# Mutating an antibody against a helix-turn-helix protein

The target is a DNA-binding helix-turn-helix protein from Eubacteriales: MTPKTFGKQLLEIRTTLGLSQTEVAEAAEVSQSYVCQLEQDKFVPSITVVLRLAKALRVPVERLLPTEPELKKRRCAS

The starting binder is an antibody Fv: VH: EVQLVESGGGLVQPGGSLRLSCAASGFTFSGYAMSWVRQAPGKGLEWVSVIDTLGDTDYADSVKGRFTISRHNSKNTLYLQMNSLRAEDTAVYYCAREEVALDVWGQGTTVTVSS VL: DIVMTQSPSFLSASVGDRVTITCRASQGIGKHYLAWYQQKPGKAPKLLIYAANNLQSGVPSRFSGSGSGTEFTLTISSLQPEDFATYYCQQSDMSGPRTFGQGTKLEIK

The site includes the target's helical residues L17, K55, A56 and R63, along with loop residues L19, R58 and P60. At the start, acidic VH side chains form salt bridges with the target's K55, R58 and R63, while VL covers L17 and L19 and also meets R58.

Binder residues carry a VH or VL label, and numbering runs sequentially along each chain. All structures and mutation effects here come from computational prediction, not measurement.

## T to I at VH position 53

Changing T to I at VH position 53, in CDR-H2, is predicted to improve binding over the starting design. The threonine has no lasting contact with the target, whereas isoleucine rests against the target's A54 and K55.

A greasier side chain plausibly suits the alanine methyl and the hydrocarbon stem of the lysine. Although VL H32 loses its hydrogen bonds to the target backbone at L17 and G18, this variant becomes the running best.

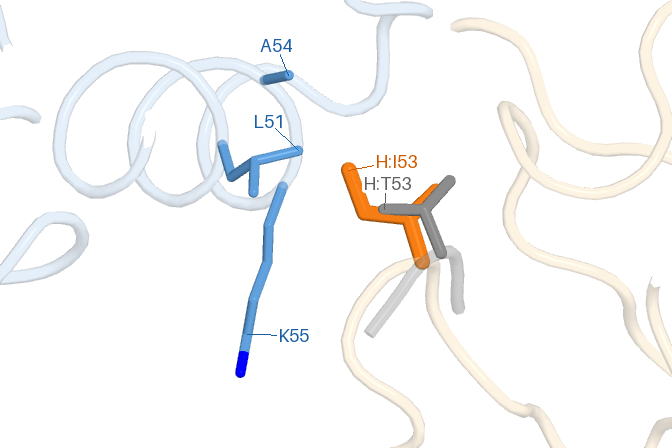
T to I at VH position 53, with the old side chain in gray, the new one in orange and target residues L51, A54 and K55 in blue. These views use one predicted model apiece and draw its polar contacts as dashes; the discussion ignores those that don't recur across predictions.

## D to T at VL position 93

With D to T at VL position 93, in CDR-L3, the variant ranks about level with the running best. Both residues hydrogen-bond to the target's R58 through their own backbone, which may explain why the side chain matters little. The aspartate stays.

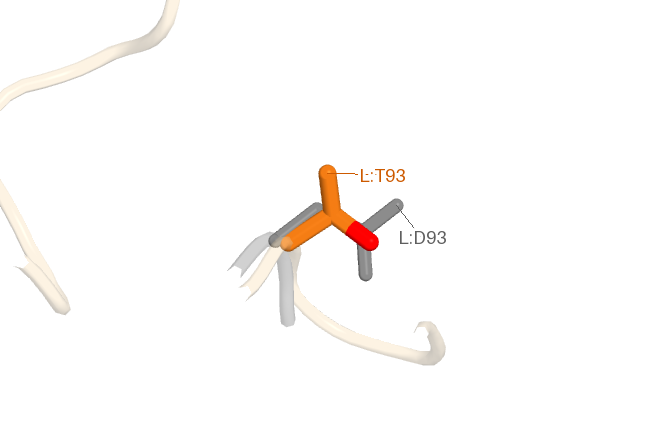
D to T at VL position 93, with no target residue near enough to show.

## S to T at VL position 92

Next door, S to T at VL position 92 ranks worse and is dropped. Serine hydrogen-bonds to the target's R58 with its side chain, while threonine does so through its backbone instead. Threonine still has a hydroxyl, but its extra methyl may keep that group from lining up with the arginine.

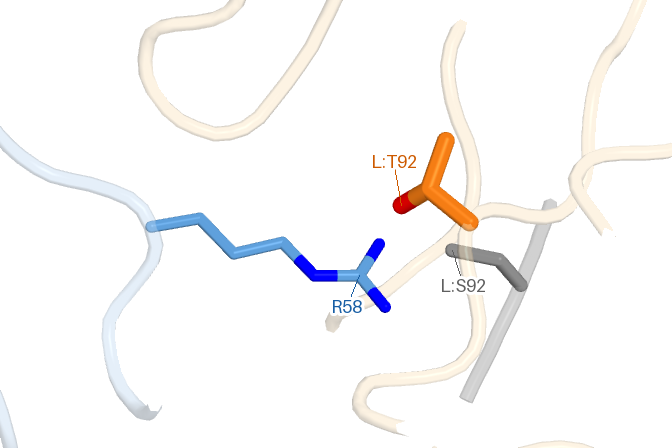
S to T at VL position 92, beside target R58.

## G to D at VL position 96

The mutation G to D at VL position 96, also in CDR-L3, is expected to reduce affinity. Neither residue holds a contact with the target. Elsewhere, VL S92 gains a backbone hydrogen bond to target R58, and VH I53 loses its packing against target K55.

These shifts give no clear explanation, though glycine may permit a loop shape that aspartate disfavors. The glycine is kept.

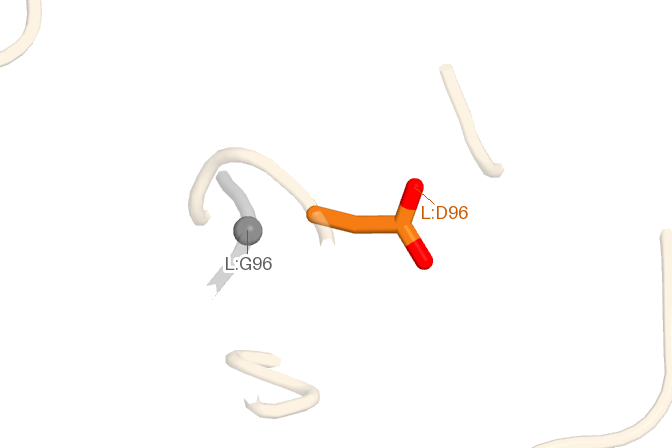
G to D at VL position 96, with no target residue within drawing range.

## S to K at VL position 95

Swapping S to K at VL position 95 leaves predicted binding about the same. This CDR-L3 serine only grazes the target's R58, and lysine merely brushes E26, A27 and R58. The new positive charge forms no salt bridge with the target's glutamate, and the mutation is not carried forward.

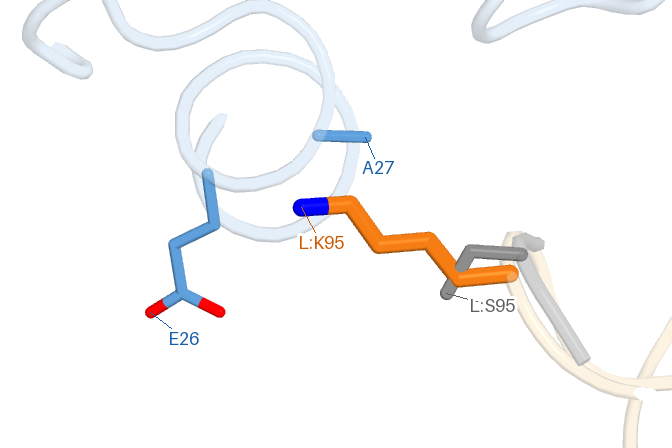
S to K at VL position 95, near target E26 and A27.

## Y to F at VL position 33

The variant with Y to F at VL position 33, in CDR-L1, is predicted to bind more tightly. Both rings lie against the target's L17 and R58, but removing the hydroxyl removes a hydrogen bond to the backbone of target A56.

A polar group must shed water to enter an interface, and this hydrogen bond may not repay that cost. VL F33 joins VH I53 in the running best.

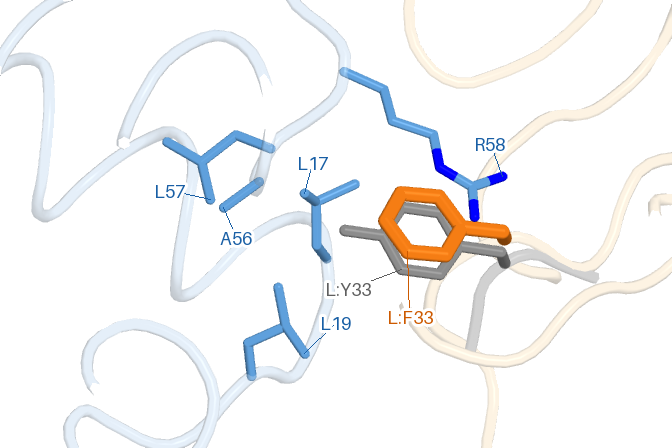
Y to F at VL position 33, among target L17, L19, A56, L57 and R58.

## D to K at VH position 52 and F to Y at VL position 33

Combining D to K at VH position 52 with F to Y at VL position 33 scores far below the running best. Beforehand, VH D52 in CDR-H2 packs against target K55 and forms a salt bridge with it, while VL F33 contacts target L17 and R58. The variant has no reliable predicted placement, so its contacts are unknown.

Tyrosine simply restores an earlier residue that supported the complex. The likelier main cause is therefore the charge reversal, which would set lysine against lysine. Neither mutation is kept.

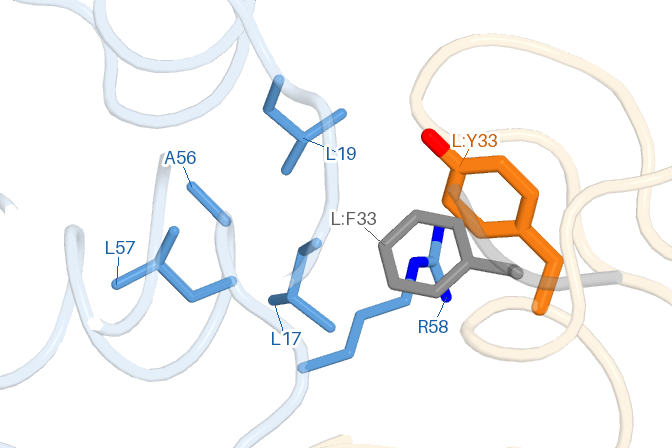
F to Y at VL position 33, shown with target L17, L19, A56, L57 and R58.

## S to F at VL position 92

Changing S to F at VL position 92 is predicted to impair binding severely. The ring packs against the target's R58 but cannot supply serine's side-chain hydrogen bond. Together with the threonine result, this suggests a position that needs a small, well-aimed hydroxyl. Serine stays.

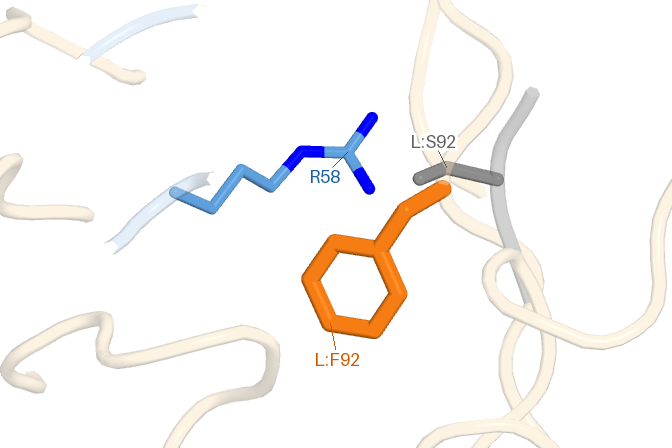
S to F at VL position 92, next to target R58.

## E to Y at VH position 98

In CDR-H3, E to Y at VH position 98 ranks far worse and is discarded. The glutamate forms a salt bridge with target R58 in the starting design, though it touches that residue only lightly in the running best. With tyrosine, the prediction gives no dependable arrangement of the complex.

Losing a negative charge near the arginine could be responsible, as could the ring's bulk.

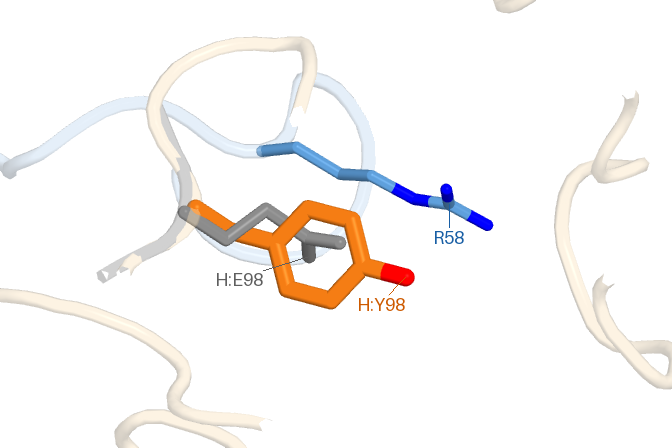
E to Y at VH position 98, with target R58.

## R to Y at VL position 98

R to Y at VL position 98, in CDR-L3, is expected to reduce affinity sharply. The arginine sits close to the like-charged R58 of the target, and tyrosine replaces that apparent repulsion with a hydrogen bond.

The contacts do not explain the loss. VL R98 might help organize the antibody's own loops, and it remains in the running best.

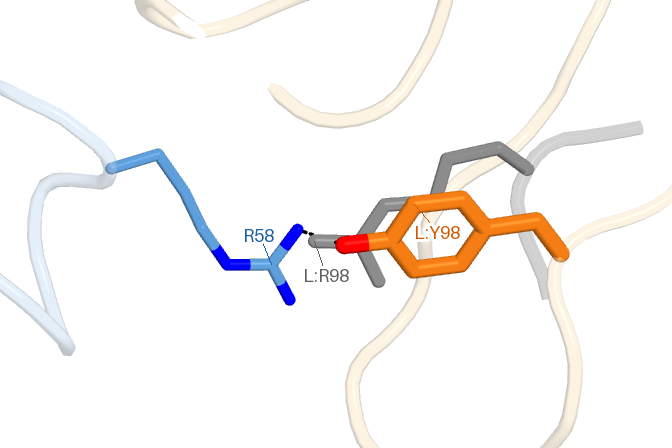
R to Y at VL position 98, alongside target R58.

## H to F at VL position 32 and M to W at VL position 94

Together, H to F at VL position 32 and M to W at VL position 94 score above the running best. In CDR-L1, histidine touches target L19 and hydrogen-bonds to the backbone of L17 and G18. Phenylalanine instead nestles against the target's L17, L19, L57 and R58.

In CDR-L3, methionine contacts target L19 and A56, and its backbone hydrogen-bonds to R58. Tryptophan spreads across the target's L19, E23, A27 and A56, with a hydrogen bond to the A56 backbone.

Elsewhere, VH E98 gains packing against target R58, as does VL Y50 against target L17. VL F33 loses its packing against R58, and a backbone hydrogen bond to that arginine passes from VL D93 to VL S92.

Broader aromatic cover of the nonpolar patch probably helps, but neither mutation can be credited alone. Both are carried forward.

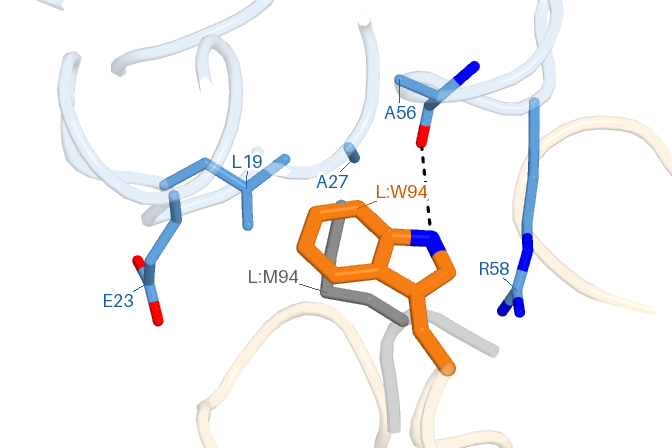
M to W at VL position 94, with target L19, E23, A27, A56 and R58.

## F to L at VL position 33

With F to L at VL position 33, the antibody is predicted to bind more weakly. The phenylalanine now only skims target R58, and leucine makes no persistent contact. VL W94 loses its packing against target E23, while VL D93 regains its backbone hydrogen bond to R58.

The ring may brace neighboring binder residues in a way leucine cannot. Phenylalanine is retained.

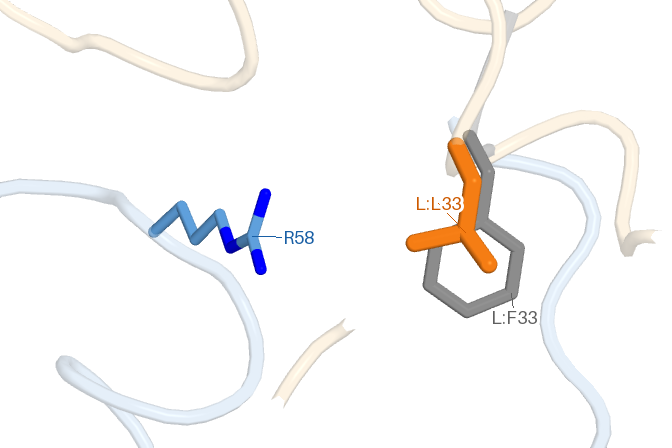
F to L at VL position 33, near target R58.

## D to E at VH position 56

D to E at VH position 56, in CDR-H2, makes no appreciable difference to the ranking. Either acid forms a salt bridge with the target's K55, whose flexible side chain can presumably accommodate the extra length. The running best keeps aspartate.

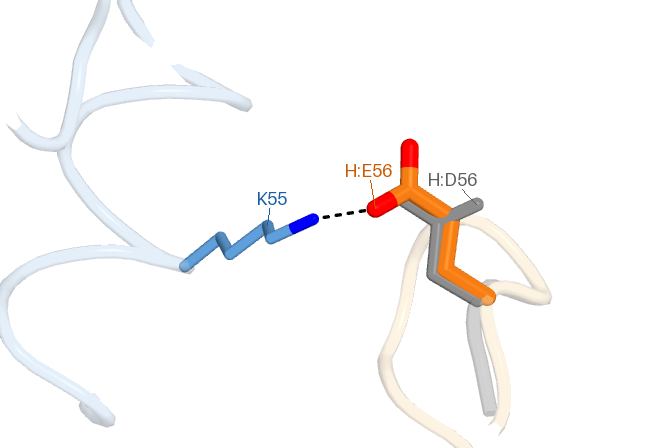
D to E at VH position 56, beside target K55.

## A to V at VL position 51

The variant carrying A to V at VL position 51, in CDR-L2, ranks far worse. Both side chains contact target L17, but other packing disappears: VL Y50 with target L17, VL F32 with target L57, and VH E98 with target R58. VL D93 recovers its backbone hydrogen bond to R58.

Branched valine seems too large for this spot and may wedge the surfaces apart. Alanine stays.

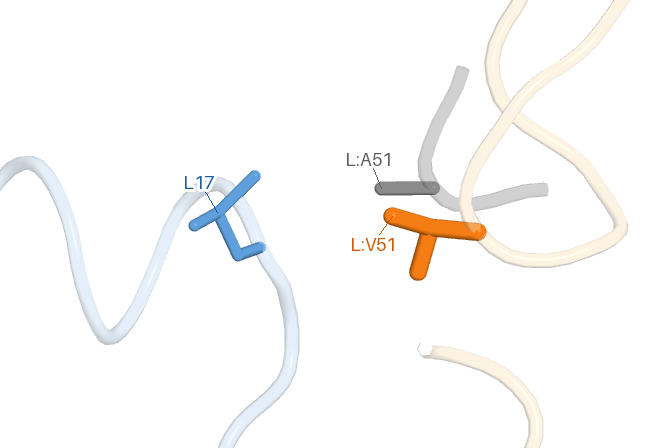
A to V at VL position 51, next to target L17.

## G to D at VH position 31

Changing G to D at VH position 31, in CDR-H1, is predicted to impair binding. Aspartate packs against the target's P60, which glycine scarcely reaches, but it also brings a negative charge near target E62. Repulsion likely outweighs the added contact, and the mutation is left out.

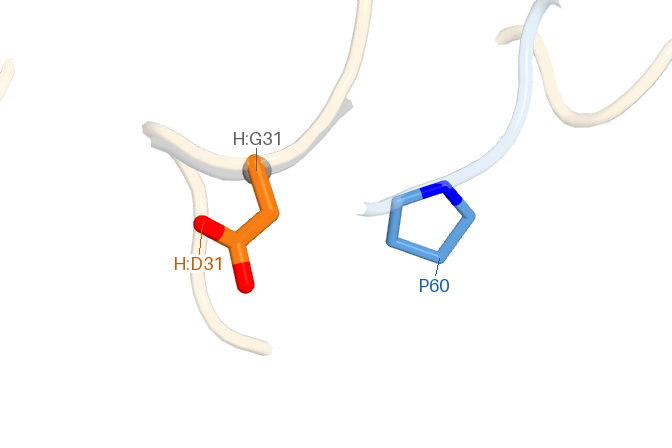
G to D at VH position 31, with target P60.

## The resulting design

The overall best carries T to I at VH position 53, plus H to F at position 32, Y to F at position 33 and M to W at position 94 of VL. It ranks far better than the start, and its interface is modelled with confidence.

Its sequence is: VH: EVQLVESGGGLVQPGGSLRLSCAASGFTFSGYAMSWVRQAPGKGLEWVSVIDILGDTDYADSVKGRFTISRHNSKNTLYLQMNSLRAEDTAVYYCAREEVALDVWGQGTTVTVSS VL: DIVMTQSPSFLSASVGDRVTITCRASQGIGKFFLAWYQQKPGKAPKLLIYAANNLQSGVPSRFSGSGSGTEFTLTISSLQPEDFATYYCQQSDWSGPRTFGQGTKLEIK

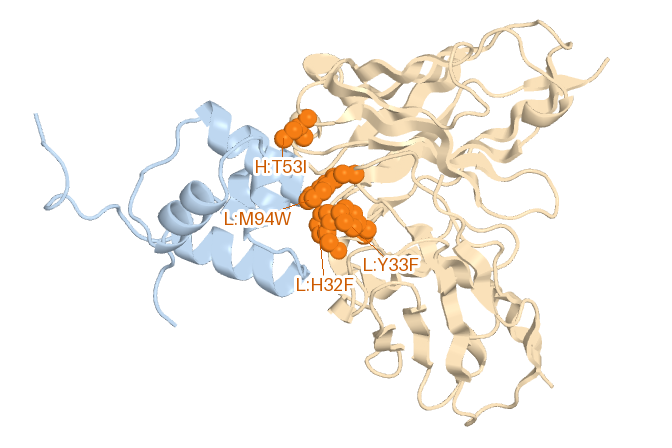
The final complex, with the target in pale blue, the binder in pale orange and the mutated side chains as orange spheres.

## What this target wants from a binder

The predictions favor nonpolar cover around the target's L17 and L19: aromatic VL F32 and VL W94 as a pair, VH V100, and a small alanine at VL position 51. Nearby, VL position 33 prefers phenylalanine to tyrosine or leucine.

Around target K55, they favor acids at VH positions 52 and 56 beside hydrophobic VH I53 and VH L54. Target R58 is best met by acidic VH E98 and the small hydroxyl of VL S92, while VH E99 pairs with target R63.

The same predictions argue against added bulk at VL positions 51 and 92, lysine at VH position 52, tyrosine at position 98 of either chain, and aspartate in place of VH G31 or VL G96.